Researcher: The target is a bacterial Ig domain-containing protein from the Parcubacteria group: MPFFRAALIALLTLAGSYTLFETHAVLVGPELVIDSPQNGTTTADGFVAVTGHVARVVAFSIDGKTILPDKNGSFSETLVLPRGGSILTLRAADRFGHTVTKSRTIFAR

The starting nanobody, numbered sequentially along its chain, is: QVQLQESGGGLVQPGGSLRLSCTASESILGNVIFGWYRQISGKERELVARISGSSGSTDYSDSVKGRFTITRDNTKNTVYLQMNSLKRGDTAVYYCNAWIFTRDDIKLIWGQGTQVTVSS

A model of the two together, with the target as the first chain:
Amino acid sequence: MPFFRAALIALLTLAGSYTLFETHAVLVGPELVIDSPQNGTTTADGFVAVTGHVARVVAFSIDGKTILPDKNGSFSETLVLPRGGSILTLRAADRFGHTVTKSRTIFAR
Amino acid sequence: QVQLQESGGGLVQPGGSLRLSCTASESILGNVIFGWYRQISGKERELVARISGSSGSTDYSDSVKGRFTITRDNTKNTVYLQMNSLKRGDTAVYYCNAWIFTRDDIKLIWGQGTQVTVSS
């Protein structure tokens, strides 16, 4: 009797944990973190390094250019910007089709 | 609506080669990631190879590195998977997909799949 109840509790706990894990992934969505540049950054030579990381992302673009992040989800891209103000838009999608968009305003002298 | 059609699958002996093709129904310029995936019977669909439509950068699963090559021909709206040194463990349905970044949306499109069987 005790072994049967313990086995049942363990099975239900594993099933419940799996369900909560999958539901969490759907609810949290993709993660996109931009380490550089910061909003309002000025670049002297028109070059800007766009760095950061993603999590739970299967599709990713920087300023319209499609990017394959490394195995740890890290990205590092150098862009050449025209003189004046630019808005860089980063977009990512997770395996469920959820998306995240972040922008950075950059000024090139 | 963009559609993807795979072709080139078939029966091949171990050590042989096949070239899979994935043709898009209309031109997809610049803002796409193409991928090849496979589903081995009884398993989940797994990544084989990806290519950025912007830079041409590629990514491969460890199980196919050095044997498979993904390439793109923009003039024919076609992505290829060259499979060399095929093994029995490569037997699967191979699927092409595309992540398309439009102005307002990010879309995922799958092909119907093509069977590759490696058997003597």

Modeller: Every structure and binding effect we discuss is a computational prediction rather than a measurement.

Researcher: Which way does affinity move with Val32→Gly and Arg50→Gln in the binder?

Modeller: Sharply downward, in the prediction. Binder Val32 in CDR1 hydrogen-bonds through its backbone to target Thr66, and Arg50 in CDR2 rests against target Leu68. The variant has no reliable placement. Glycine may loosen the loop, or glutamine may cover the leucine poorly, but their effects cannot be separated.

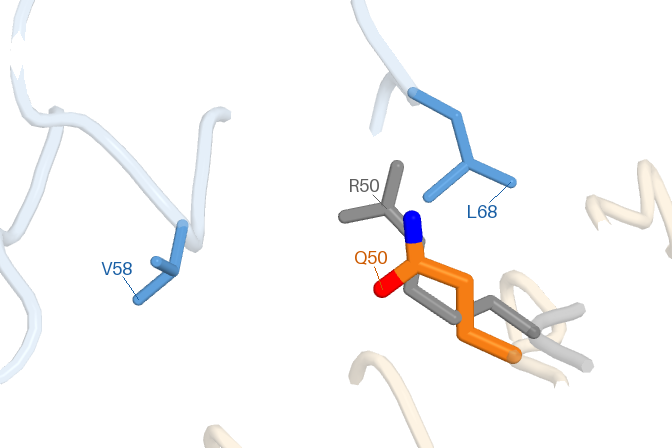
Arg50→Gln is shown with the old side chain gray, the new one orange, and target Val58 and Leu68 blue. The close-ups each come from a single predicted structure, whose polar contacts are dashed; the discussion ignores those that don't recur across predictions.

Researcher: Does the binder attach better after Ile106→Asn?

Modeller: No, it is predicted to attach far less well. This CDR3 isoleucine lies against target Arg91, Ala93 and Thr99, and with asparagine no convincing complex emerges. A polar amide probably suits the nonpolar parts of those residues poorly.

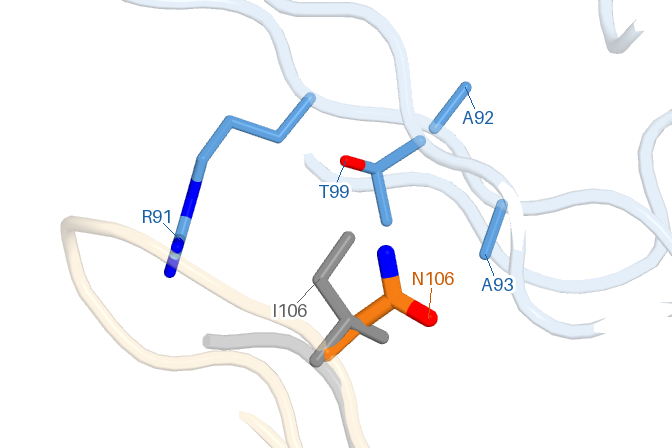
Ile106→Asn is laid onto the earlier pose beside target Arg91, Ala93 and Thr99.

Researcher: Do Ile51→Met and Thr58→Ser make the binder less effective?

Modeller: No, more effective by prediction, and this becomes the working design. Binder position 51 goes from no steady contact to grazing target Leu68, which position 58 grazes before and after. Binder Asp105 gains a backbone hydrogen bond to target Arg91, although binder Lys65 also approaches the like-charged target Lys71. The new bond may help, but neither substitution can take the credit alone.

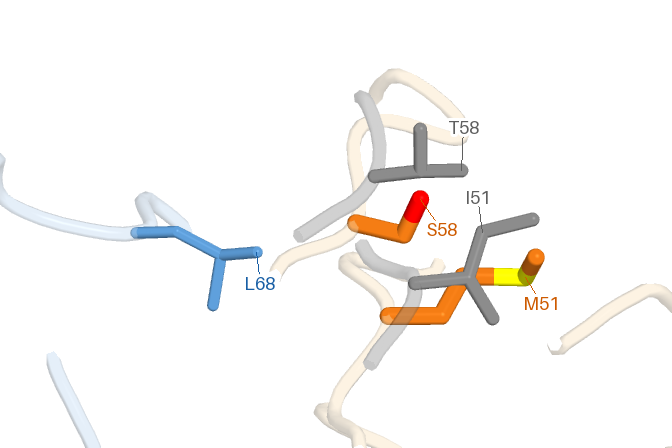
Thr58→Ser and Ile51→Met appear with target Leu68.

Researcher: What would you expect Asp105→Glu to do to binding strength?

Modeller: Probably nothing: the prediction is about level, so aspartate stays. Glutamate keeps the negative charge but only brushes target Arg91, without the backbone hydrogen bond. That suggests the bond itself contributes little.

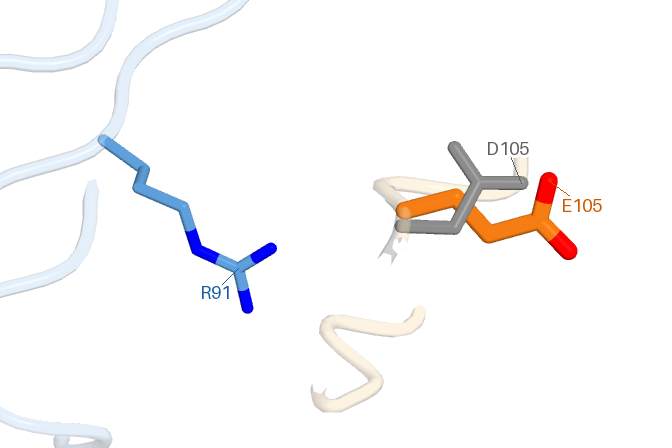
Asp105→Glu is shown beside target Arg91.

Researcher: Where does affinity go with Asn31→Ile and Arg103→Val?

Modeller: Predicted affinity falls steeply. Binder Asn31 lightly touches target Gly64 and Thr66, and binder Arg103 skims target Arg91. The variant cannot be placed with confidence. Both substitutions put branched hydrophobic groups in place of polar ones, but such faint contacts do not explain the loss.

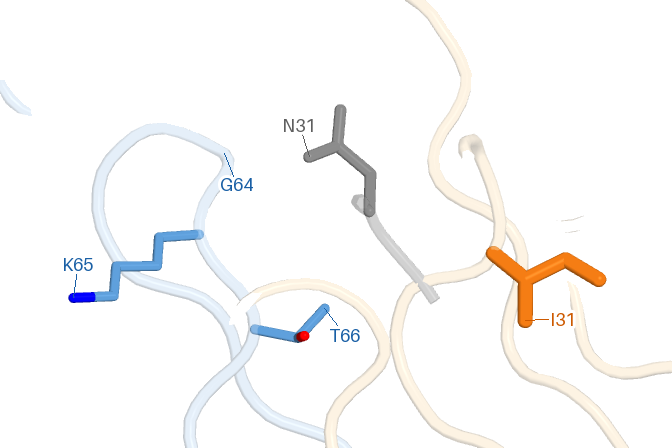
Asn31→Ile is overlaid on the earlier pose near target Gly64, Lys65 and Thr66.

Researcher: Is attachment any better with Asp104→Glu?

Modeller: No, it is modelled as about the same, and the working design stands. Either acidic residue only just reaches target Arg91. Binder Asp105 loses its backbone bond to that arginine, again with no evident cost.

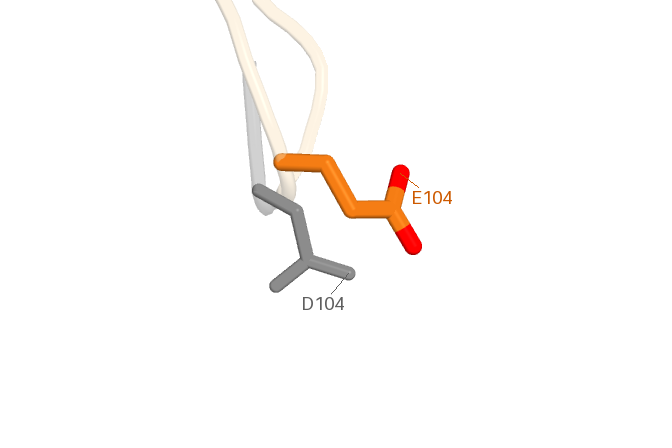
Asp104→Glu is shown with no target residue near enough to draw.

Researcher: Do Val32→Ile and Phe101→Tyr leave the binder less effective?

Modeller: Yes, far less effective, as computed. Binder Phe101 nestles against target Ala59, Phe60, Ser61, Thr66 and Arg91, while the backbone of binder Val32 bonds to that same threonine. The variant's position on the target is uncertain. Tyrosine's hydroxyl may not fit that snug site, or the larger isoleucine may disturb CDR1.

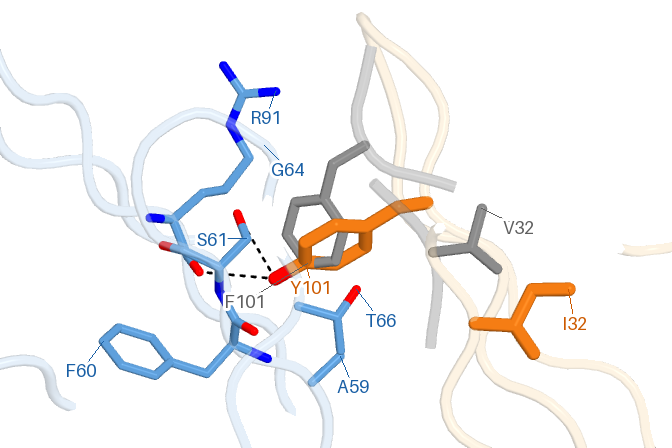
Phe101→Tyr and Val32→Ile appear with target Ala59, Phe60, Ser61, Thr66 and Arg91.

Researcher: What should Ser57→Tyr and Trp99→Met do to binding?

Modeller: They are expected to weaken it greatly. Binder Ser57 grazes target Leu68, and binder Trp99 covers a hydrophobic patch of target Val58, Ala59 and Ala93. No dependable bound arrangement remains. Flexible methionine may be a poor replacement for a flat ring, though the bulky tyrosine could also be responsible.

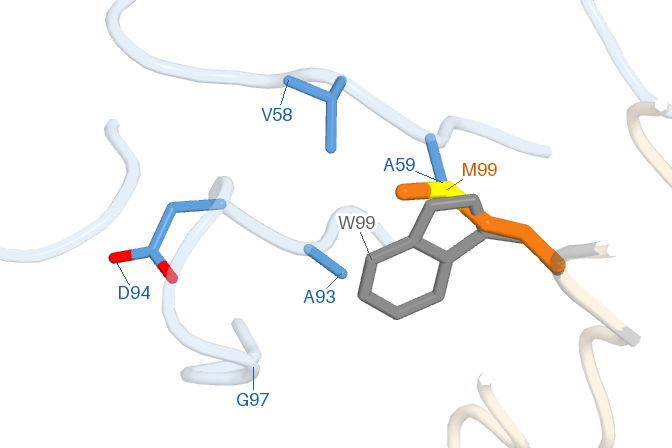
Trp99→Met is laid onto the earlier pose by target Val58, Ala59 and Ala93.

Researcher: In which direction do Ile33→Val and Ser58→Arg take affinity?

Modeller: Downward, the prediction says. Binder Ile33 meets target Ala59, Thr66 and Leu68, whereas the shorter valine here keeps only Thr66. Binder Arg58, like the serine, hardly reaches target Leu68. Binder Asn31 and Ser57 gain contact with target Gly64 and Leu68 respectively, and binder Asp105 loses its backbone bond. The cost could come from arginine's bulk and charge, or from how the pair settles together.

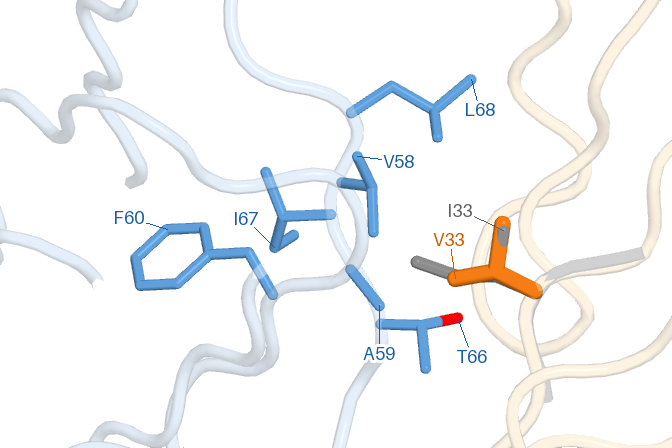
Ile33→Val is shown with target Ala59, Thr66 and Leu68.

Researcher: Does the binder hold on better with Asn31→Ser and Phe101→Trp?

Modeller: No, its predicted hold is much weaker. Binder Ser31 replaces asparagine's light contacts with a hydrogen bond to the backbone of target Gly64. Binder Trp101 still meets target Ala59, Phe60, Ser61 and Arg91, but loses Thr66. Together with the tyrosine variant, this hints at a site sized for phenylalanine, although neither variant isolates that position.

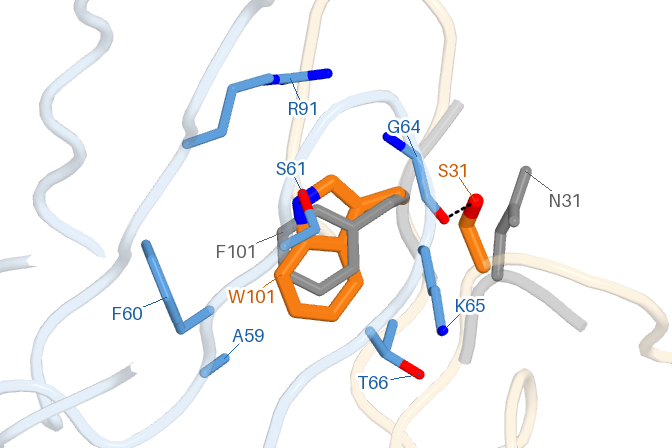
Phe101→Trp and Asn31→Ser appear with target Ala59, Phe60, Ser61, Gly64, Thr66 and Arg91.

Researcher: Is the binder less effective with Asp59→Arg and Asp105→Ile?

Modeller: Yes, it is predicted to be less effective. Where binder Asp59 only brushes target Leu68, arginine lies against it and hydrogen-bonds to its backbone. Binder Ile105 keeps the backbone bond to target Arg91, and binder Lys65 is no longer close to target Lys71. These contacts look favorable and do not explain the decline.

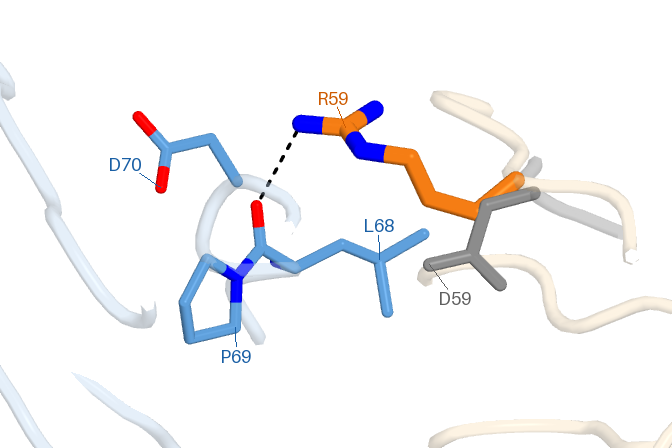
Asp59→Arg is shown near target Leu68, Pro69 and Asp70.

Researcher: What effect would you expect from Val32→Leu and Ser52→Asn?

Modeller: Much weaker binding is the prediction. Binder Ser52 hydrogen-bonds to both the backbone and side chain of target Thr66, which the backbone of binder Val32 also engages. The variant finds no trustworthy seat on the target. Hydrogen bonds need precise spacing, so either larger residue could upset this network.

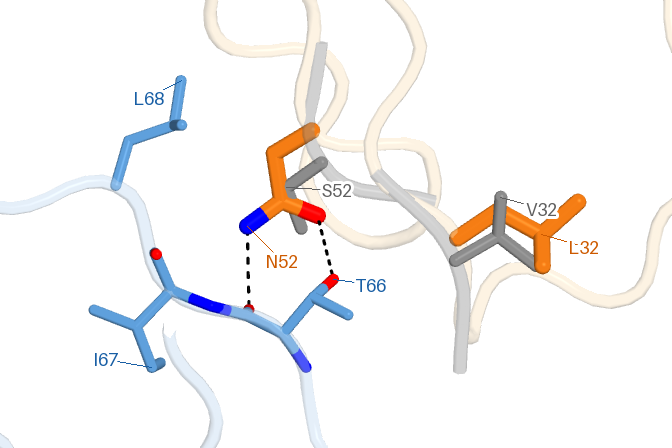
Ser52→Asn and Val32→Leu appear beside target Thr66, Ile67 and Leu68.

Researcher: Which way does affinity shift with Trp99→Phe?

Modeller: Upward, as modelled, so phenylalanine joins the working design. It covers target Val58, Ala59 and Ala93, as tryptophan does. Binder Ile33 loses contact with target Leu68, binder Gly53 loses a backbone bond to target Thr66, and binder Lys65 is no longer near target Lys71. This substitution stands alone, so it earns the credit, perhaps because a smaller ring fits the patch more comfortably.

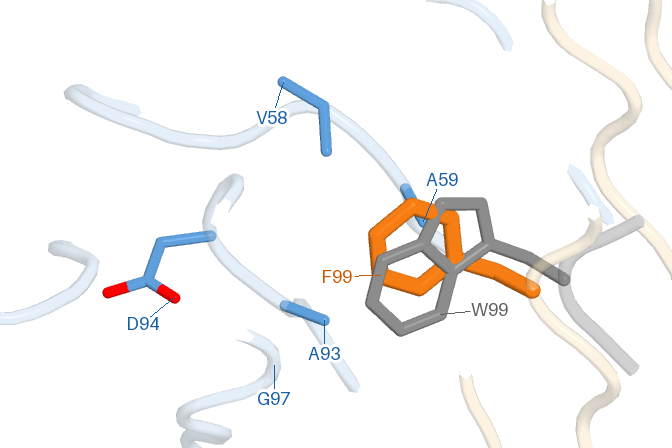
Trp99→Phe is shown with target Val58, Ala59 and Ala93.

Researcher: Does attachment improve after Ile33→Thr and Asp105→Gly?

Modeller: No, computed attachment is far poorer. Binder position 33 keeps its contact with target Ala59 but loses Thr66. Binder Gly105 retains the backbone bond to target Arg91, and binder Gly53 regains its bond to target Thr66. Threonine may be too polar for this spot, or glycine may make CDR3 too flexible.

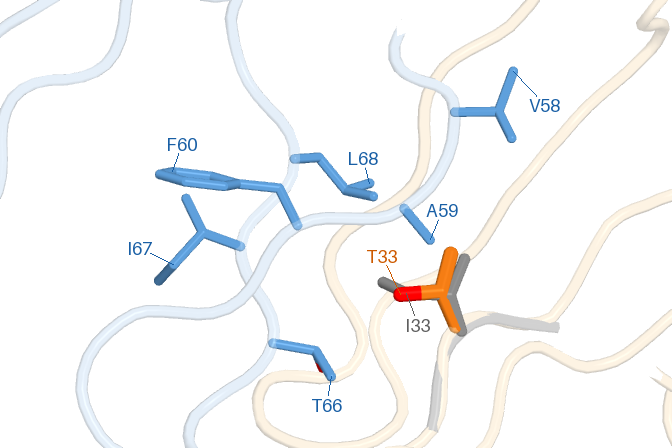
Ile33→Thr appears with target Ala59, Thr66 and Leu68.

Researcher: Do Ile33→Val and Ser55→Thr render the binder less effective?

Modeller: No, it is predicted to be more effective, and both enter the working design. Binder Val33 keeps isoleucine's contacts with target Ala59 and Thr66. Binder Thr55 leans on target Lys65, where serine has no steady contact, and binder Ser52 gains contact with target Leu68. Threonine's extra methyl may suit the lysine's hydrocarbon stem. Valine also appears in the poorer variant with Ser58→Arg, so the partner substitution or the surrounding sequence seems to matter.

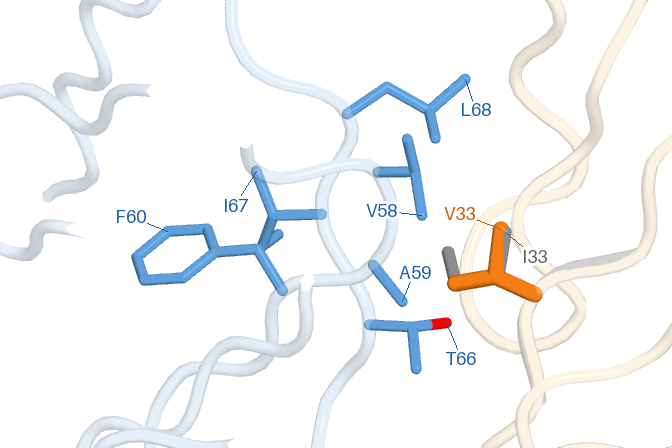
Ile33→Val is shown beside target Ala59, Thr66 and Leu68.

Researcher: What are Ser52→Phe and Arg103→Trp likely to do to binding?

Modeller: Weaken it severely, according to the prediction. Binder Ser52 hydrogen-bonds to target Thr66 and fits against it and Leu68, while binder Arg103 merely skims target Arg91. The variant yields no credible complex. Phenylalanine lacks the hydroxyl and, like asparagine, is larger than serine, so crowding is plausible, though tryptophan may contribute.

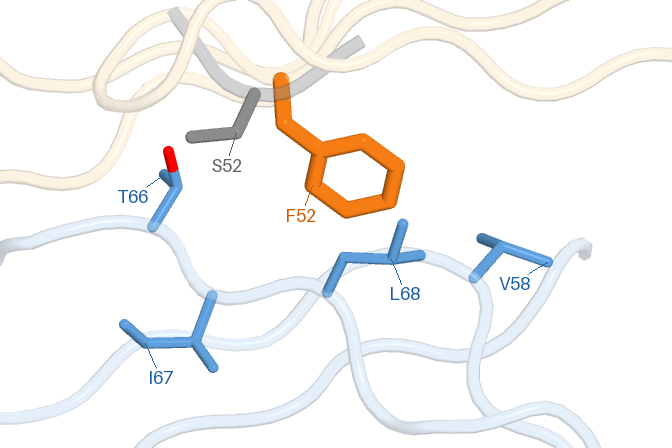
Ser52→Phe is overlaid on the earlier pose with target Val58, Thr66, Ile67 and Leu68.

Researcher: Which design comes out best overall?

Modeller: The one carrying Ile33→Val, Ile51→Met, Ser55→Thr, Thr58→Ser and Trp99→Phe. It is predicted to bind far better than the starting nanobody, with a confidently modelled interface. Its sequence is: QVQLQESGGGLVQPGGSLRLSCTASESILGNVVFGWYRQISGKERELVARMSGSTGSSDYSDSVKGRFTITRDNTKNTVYLQMNSLKRGDTAVYYCNAFIFTRDDIKLIWGQGTQVTVSS

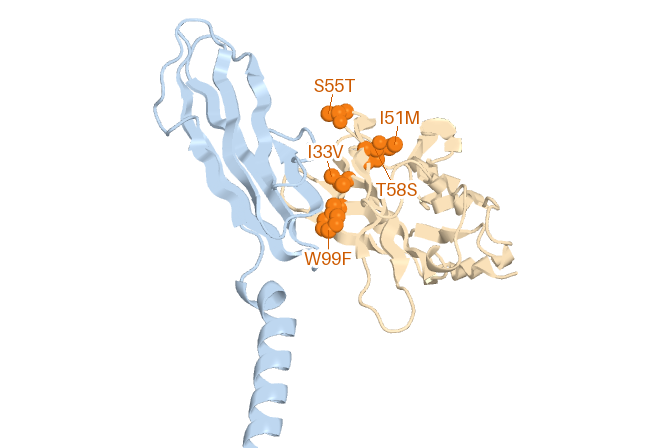
The final complex shows the target in pale blue and the binder in pale orange, with side chains that differ from the start as orange spheres.

Researcher: What does this target want from a binder?

Modeller: The predictions favor well-fitted hydrophobic side chains in CDR3. Binder Phe99 covers target Val58, Ala59 and Ala93; binder Phe101 spans target Ala59 through Ser61, Thr66 and Arg91; and binder Ile106 meets target Arg91, Ala93 and Thr99. Single substitutions support phenylalanine over tryptophan at 99, and isoleucine over asparagine at 106.

Around target Thr66, they favor compact residues, with hydrogen bonds from binder Ser52, Ser54 and the Val32 backbone, and nonpolar contact from binder Val33. Nearby, binder Thr55 rests on target Lys65, while binder Arg50 covers target Leu68 and bonds to the backbone of target Val58.

Binder positions 104 and 105 each tolerate either acidic residue. The predictions argue against a polar amide at 106 and, less firmly because those substitutions come in pairs, against enlarging 52 or 101, replacing Val32, making 33 polar or removing the ring at 99. An added hydrogen bond is no assurance of better predicted binding.